# Side-chain replacements in a nanobody against a DNA transformation protein

The site considered here, on a DNA transformation protein from Oryzomicrobium, mixes aromatic and aliphatic side chains with polar and charged ones across strands and loops. A binder must cover the nonpolar surface without crowding it or burying a charge that has no partner. Every structure and outcome below is a computational prediction, not a measurement.

Target sequence: MPDDDLTWLLDRLAPLGRVSARRMFGSRGLYCDGVFFAIYSDGQLYLKADDGNRDDFTRLGLTPLTFQAPSGRVQVLPYYPLPDEAADDDGALWRWCRSAIAAGLRRGRPTPGQRGRHRTATADPT

Starting nanobody (VHH): DVQLQESGGGLVQAGGSLRLSCAASGSISFILAMGWWRQAPGKEREFVARIRFDGSINLADSVKGRFTISIDSAENTLALQMNRLKPEDTAVYYCFADWDRKYWGQGTQVTVSS

This is the structural model for those sequences.
Amino acid sequence: MPDDDLTWLLDRLAPLGRVSARRMFGSRGLYCDGVFFAIYSDGQLYLKADDGNRDDFTRLGLTPLTFQAPSGRVQVLPYYPLPDEAADDDGALWRWCRSAIAAGLRRGRPTPGQRGRHRTATADPT
Amino acid sequence: DVQLQESGGGLVQAGGSLRLSCAASGSISFILAMGWWRQAPGKEREFVARIRFDGSINLADSVKGRFTISIDSAENTLALQMNRLKPEDTAVYYCFADWDRKYWGQGTQVTVSS
């Protein structure tokens, strides 16, 4: 059932480029030409946002993907639900997904000295 | 709740390989990251590898080029492929997951003999 819905979505996204999904426990990550741009979870598509496109989502009253631990801790991810206008309008779907792909491309750009760093054993006590 | 079960540990000669697995069970709709930490006798727990929900990977410098972290595409399991093992890799390896809180497995022993 969920794979059928995702397959149909991937078919609708084909004009964007080489679109694929990879499993990530309980969800799927979507890539276009190798660029991670969206999360598909529980039948919902969540689009990557950054400072460059966040206002487009918040103007529509959309709130970012969150989940809450029993302890009250809230984790907020910079991913917003696909706007309703895209449900039956492929042009809107592609426009919103291109916005997310652009956010993914901006994140992938290296900054001097930052992207080559790795966490060390001394830096992560979790 | 999420429960983690490691497997694949054991005894191996230096230069050998092992593949660790971590199966997550429970109601799992989303996980931020999964990975591995290890603890050798008399030492503090140290980070080994992490894969985030967006596919980004971090490896400790001490294992780069030798260890690979992945999600098994056929199963909902985390894997750690450990190649060219050294006696200094001997430790208990703990799977972890970030979801609504941090979850830890009970650990699996890896022993690398010289």

Numbering runs sequentially along each chain and follows no antibody scheme. Each mutant is made from, and compared with, the best design so far, called the parent. Replacements are always in the binder, and target residues are labelled as such.

## Ile31Val

Ile31 lies in CDR1, and its contacts are unknown because the starting design has no reliable binding pose. Shortening it to valine is predicted to be beneficial, and this mutant becomes the parent. Val31 rests against target Phe25, where a smaller side chain may fit more easily.

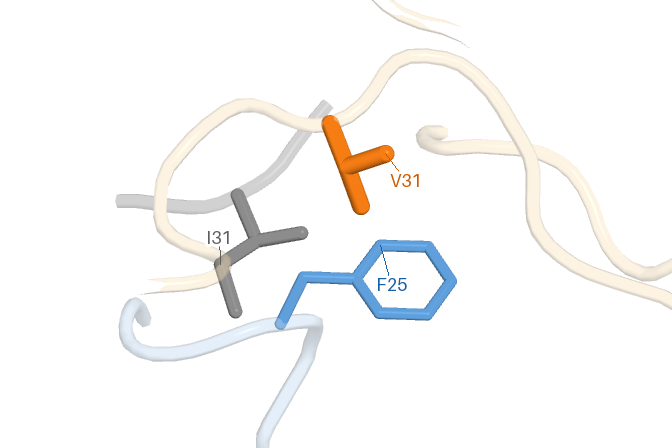
Ile31Val near target Phe25, with the old side chain gray, the new one orange and target residues blue. Here and below, any dashes link polar atoms that lie close in one sampled model; only those that persist from model to model count as bonds in the text.

## Ser29Lys + Asn58Asp

Ser29 in CDR1 forms a backbone-to-backbone hydrogen bond with target Phe25, while Asn58 in CDR2 has no persistent contact. The predicted effect is positive, and both replacements are kept. Lys29 retains that bond, packs against target Gly26, hydrogen-bonds to target Ser41 and forms a salt bridge with target Asp42. Asp58 makes no steady contact, so lysine is the likelier contributor, though it is not tested alone.

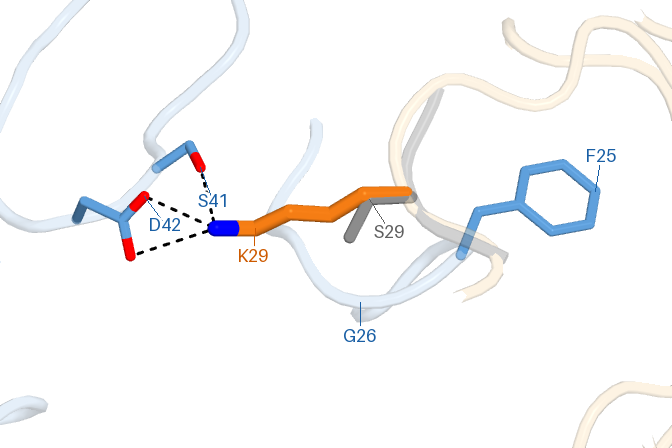
Ser29Lys beside target Phe25, Gly26, Ser41 and Asp42.

## Phe30Ile

Phe30 in CDR1 lies against target Leu65, Phe67 and Leu77. Isoleucine here is predicted to be strongly deleterious, leaving no reliable pose. Although nonpolar, it probably cannot cover this patch as a broad, flat ring does.

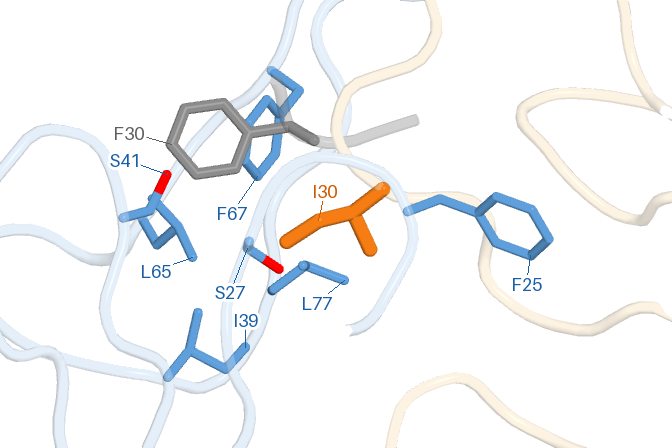
Phe30Ile near target Leu65, Phe67 and Leu77.

## Ile28Phe

Ile28, also in CDR1, touches target Phe25. The replacement is predicted to be harmful. Phe28 still meets the same residue, but the pose shifts, suggesting that the larger ring is awkward to accommodate.

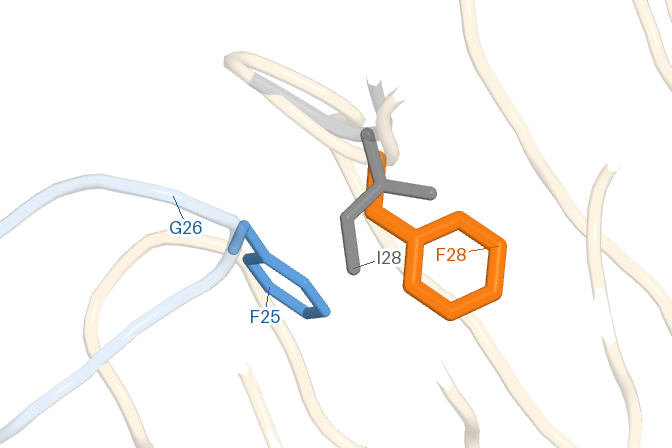
Ile28Phe beside target Phe25 and Gly26.

## Phe30Glu

Glutamate replaces the ring that contacts target Leu65, Phe67 and Leu77. The predicted effect is strongly negative, and no dependable pose emerges. The ring's packing is presumably lost, and a carboxylate would be costly to bury among these nonpolar residues.

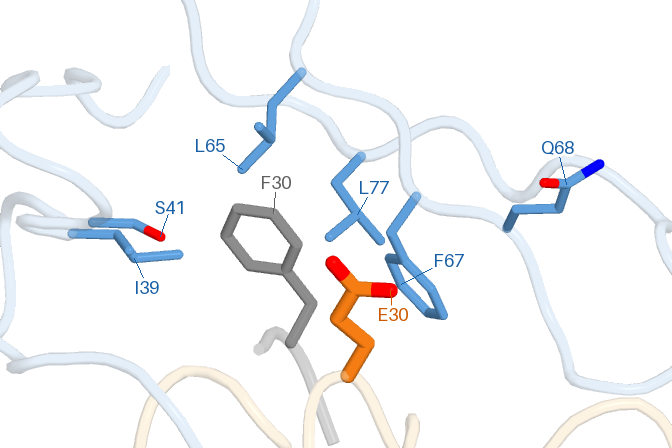
Phe30Glu near target Leu65, Phe67 and Leu77.

## Phe30Leu + Trp99Asn

Phe30 covers the patch around target Phe67, and Trp99 in CDR3 packs against target Phe67 and Pro70. Replacing both is predicted to be very harmful. The complex cannot be placed with confidence, plausibly because target Phe67 loses its aromatic partners, but the share of each replacement is unresolved.

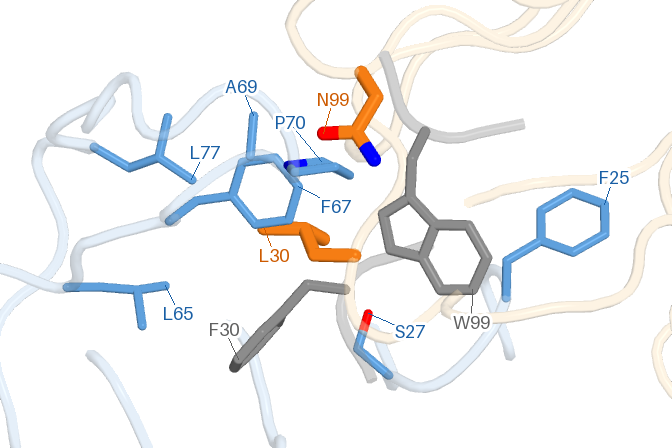
Phe30Leu + Trp99Asn around target Leu65, Phe67, Pro70 and Leu77.

## Lys29Gln + Asp54Tyr

Lys29 engages target Phe25, Gly26, Ser41 and Asp42. Asp54 in CDR2 has a backbone hydrogen bond to target Tyr31 and touches target Phe36. This mutant is predicted to be deleterious. Tyr54 preserves the aspartate's contacts, whereas Gln29 keeps only the hydrogen bond to target Ser41. The lost salt bridge and backbone pairing are a likely cause, although tyrosine may contribute.

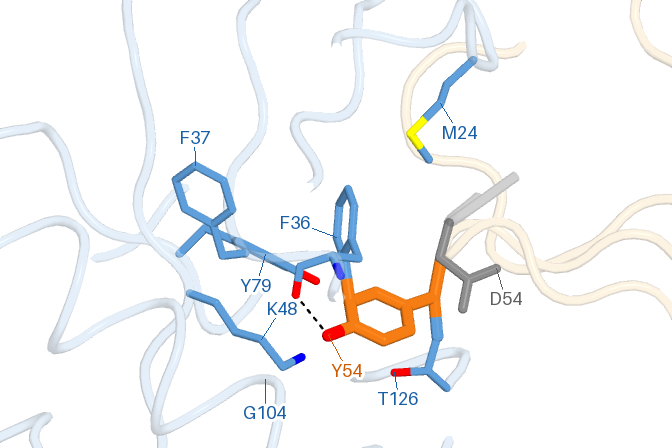
Asp54Tyr near target Met24, Phe36 and Tyr79.

## Lys29Trp + Leu32Lys

Lys29 pairs with target Asp42 and the Phe25 backbone, while Leu32 in CDR1 only grazes target Gln75 and Leu77. The combination is predicted to be severely deleterious and yields no credible pose. Tryptophan is bulky and cannot form the salt bridge, but this mutant alone does not separate the two replacements.

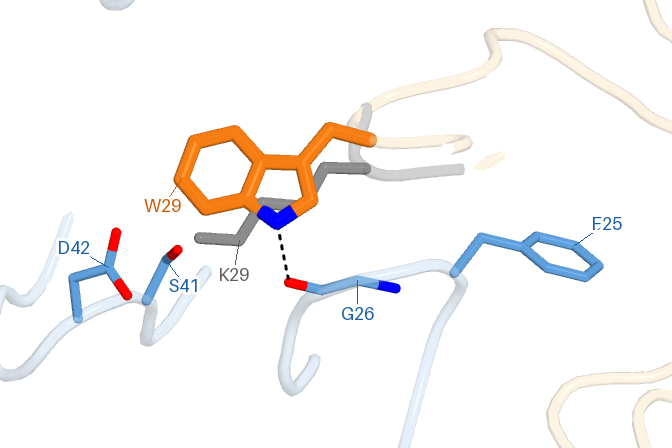
Lys29Trp beside target Phe25, Gly26, Ser41 and Asp42.

## Phe53Met

Phe53 in CDR2 sits against target Ile39, Leu77 and Tyr79. Methionine is predicted to be helpful and is carried forward. It touches the same residues, so the contacts do not explain the gain, though a flexible chain may follow this surface better than a rigid ring.

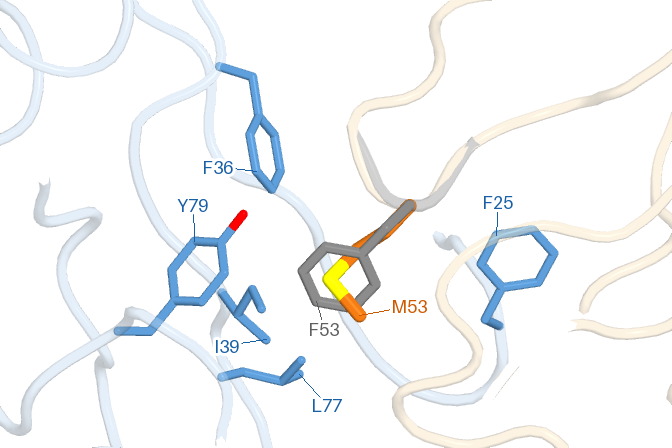
Phe53Met near target Ile39, Leu77 and Tyr79, with the old binder laid onto the new pose.

## Asp100Asn

Asp100 in CDR3 packs against target Ala69, hydrogen-bonds to target Ser71 and has a backbone hydrogen bond to target Gln75. Conversion to the amide is predicted to be highly deleterious, and the pose becomes unreliable. Since the shape barely changes, the carboxylate probably matters, perhaps as a stronger hydrogen-bond acceptor.

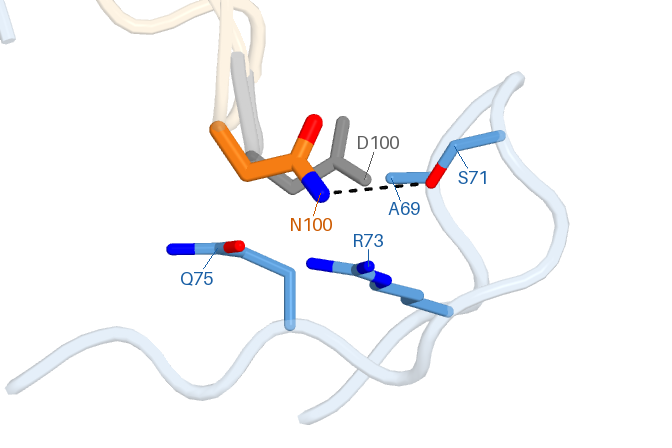
Asp100Asn near target Ala69, Ser71, Arg73 and Gln75.

## Ile28Leu + Leu32Lys

Ile28 contacts target Phe25, and Leu32 lightly brushes target Gln75 and Leu77. Together the replacements are predicted to be beneficial, and both enter the parent. Leu28 stays on target Phe25, while Lys32 has no lasting contact. Binder Asp100 gains packing against target Gln75, although it and binder Trp99 lose their backbone hydrogen bonds to that residue. These changes do not clearly explain the gain. Tolerance of Lys32 here does suggest that tryptophan was the main problem in Lys29Trp + Leu32Lys.

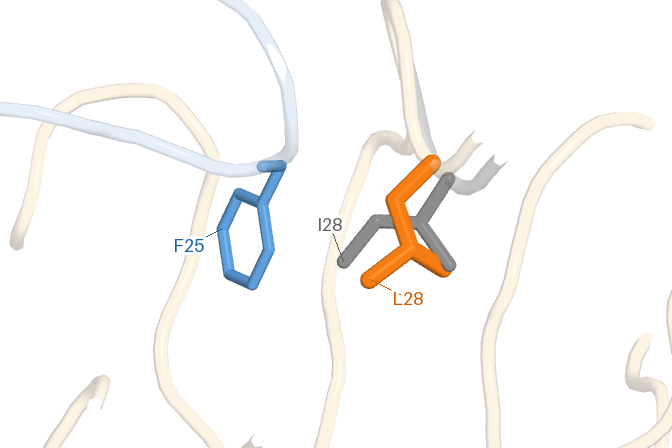
Ile28Leu beside target Phe25.

## Phe30Met + Ile51Tyr

Phe30 now contacts target Ser41 as well as Leu65, Phe67 and Leu77, and Ile51 in CDR2 rests on target Phe25. The predicted effect is markedly negative. Met30 keeps the nonpolar contacts and exchanges target Ser41 for Ile39, while binder Lys29 gains contact with target Phe67. Tyr51 has no stable partner, and binder Ile71 leaves target Met24. Losing the ring at 30, adding bulk at 51, or both could be responsible.

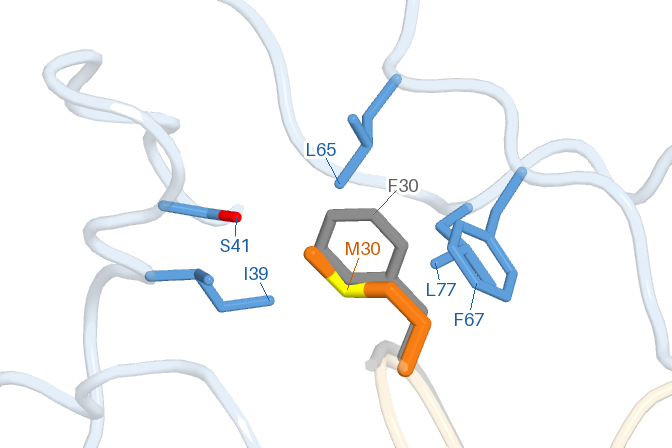
Phe30Met near target Ile39, Ser41, Leu65, Phe67 and Leu77.

## Met53Phe

Met53 lies against target Ile39, Leu77 and Tyr79. Restoring phenylalanine is predicted to be harmful. The ring now touches target Phe36 and Ile39 but misses Leu77 and Tyr79, again suggesting that methionine fits more readily.

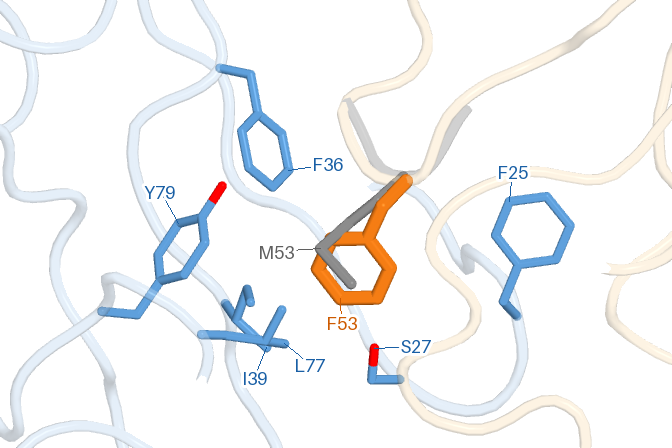
Met53Phe near target Phe36, Ile39, Leu77 and Tyr79.

## Val31Ile + Met53Phe

Val31 touches target Phe25, and Met53 spans target Ile39, Leu77 and Tyr79. The double reversion is predicted to be strongly deleterious. Ile31 still meets target Phe25, but Phe53 retains only target Ile39. Binder Asp54 loses a salt bridge with target Arg107, binder Arg52 moves away from that like charge, and binder Ile71 loses target Met24. The penalty exceeds that of Met53Phe alone, implying that the extra bulk at 31 has its own cost.

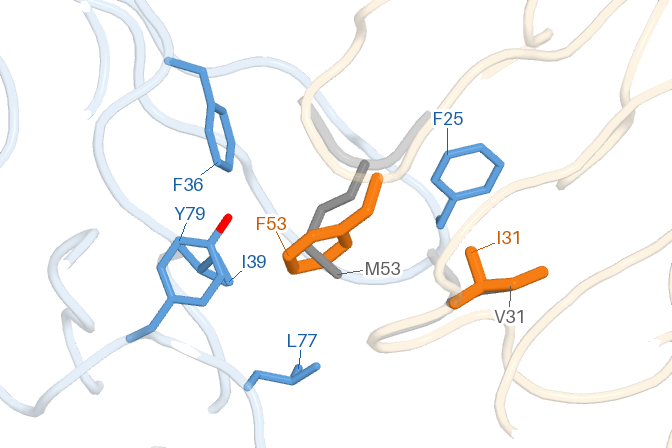
Val31Ile + Met53Phe around target Phe25, Ile39, Leu77 and Tyr79.

## Lys102Pro

Lys102 in CDR3 makes only marginal contact with target Thr126. Proline is predicted to be neutral and is not adopted. It has no steady contact, and the pose shifts. Target Arg107 loses both its salt bridge with binder Asp54 and its repulsive proximity to binder Arg52, changes that may offset each other.

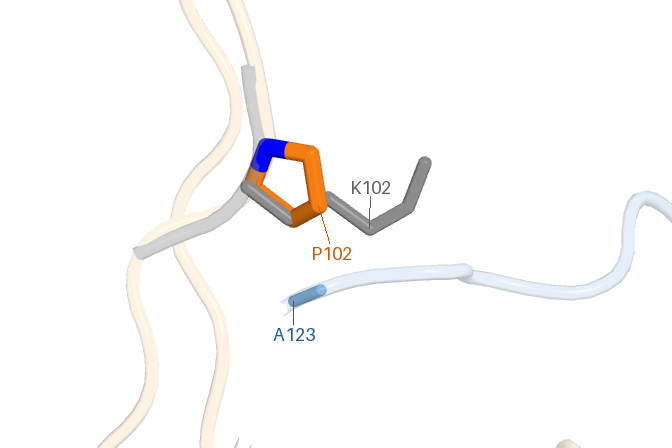
Lys102Pro near target Ala123, with the old binder laid onto the new pose.

## Val31Ala + Ile51Met

Val31 and Ile51 both pack against target Phe25. This pair of replacements is predicted to be harmless but no improvement, so the parent stands. Neither new residue holds a persistent contact, and binder Arg52 is no longer close to target Arg107. The lost packing may be dispensable, or balanced by reduced repulsion.

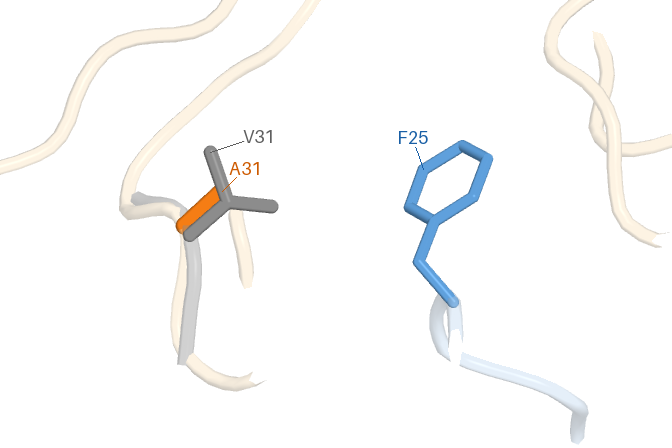
Val31Ala beside target Phe25.

## Phe30Leu

Leucine alone replaces the ring lying on target Ser41, Leu65, Phe67 and Leu77. The predicted effect is negative. Leu30 reaches target Ile39, Leu65, Phe67 and Leu77 but not Ser41, and binder Met53 loses target Leu77. Nonpolar character evidently does not substitute for the ring's size and shape.

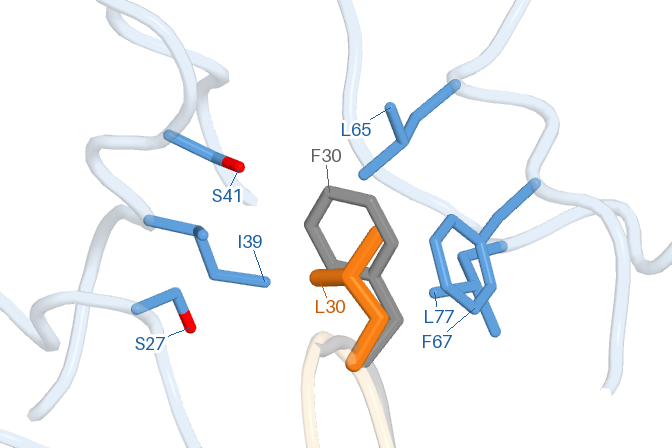
Phe30Leu near target Ile39, Ser41, Leu65, Phe67 and Leu77.

## The final design and what the target favors

The best design carries Ile28Leu + Ser29Lys + Ile31Val + Leu32Lys + Phe53Met + Asn58Asp. It is predicted to be far better than the start, with moderate confidence in the modelled interface.

Final sequence: DVQLQESGGGLVQAGGSLRLSCAASGSLKFVKAMGWWRQAPGKEREFVARIRMDGSIDLADSVKGRFTISIDSAENTLALQMNRLKPEDTAVYYCFADWDRKYWGQGTQVTVSS

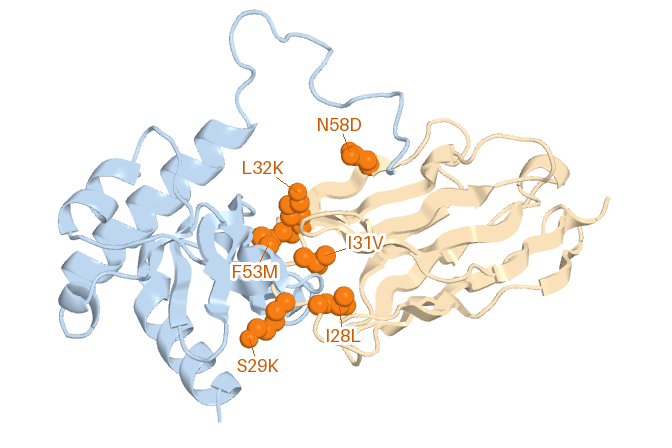
The final complex, with the target pale blue, the binder pale orange and side chains that differ from the start as orange spheres.

The predictions favor an aromatic ring at binder position 30, against target Leu65, Phe67 and Leu77, and flexible methionine at 53, against target Ile39, Leu77 and Tyr79. Around target Phe25 they favor modest aliphatic side chains: leucine at 28, valine at 31 and isoleucine at 51, although the last two can change together to alanine and methionine without evident cost. Binder Trp99 covers target Phe67 and Pro70, but its contribution is not isolated.

Among polar contacts, the models favor lysine at 29, paired with target Asp42, and aspartate at 100, hydrogen-bonded to target Ser71. Binder positions 32, 58 and 102 have little direct contact and appear more permissive. The predictions argue against replacing Phe30 with an aliphatic or acidic residue, removing the charge at 29 or 100, restoring phenylalanine at 53, and adding bulk around target Phe25.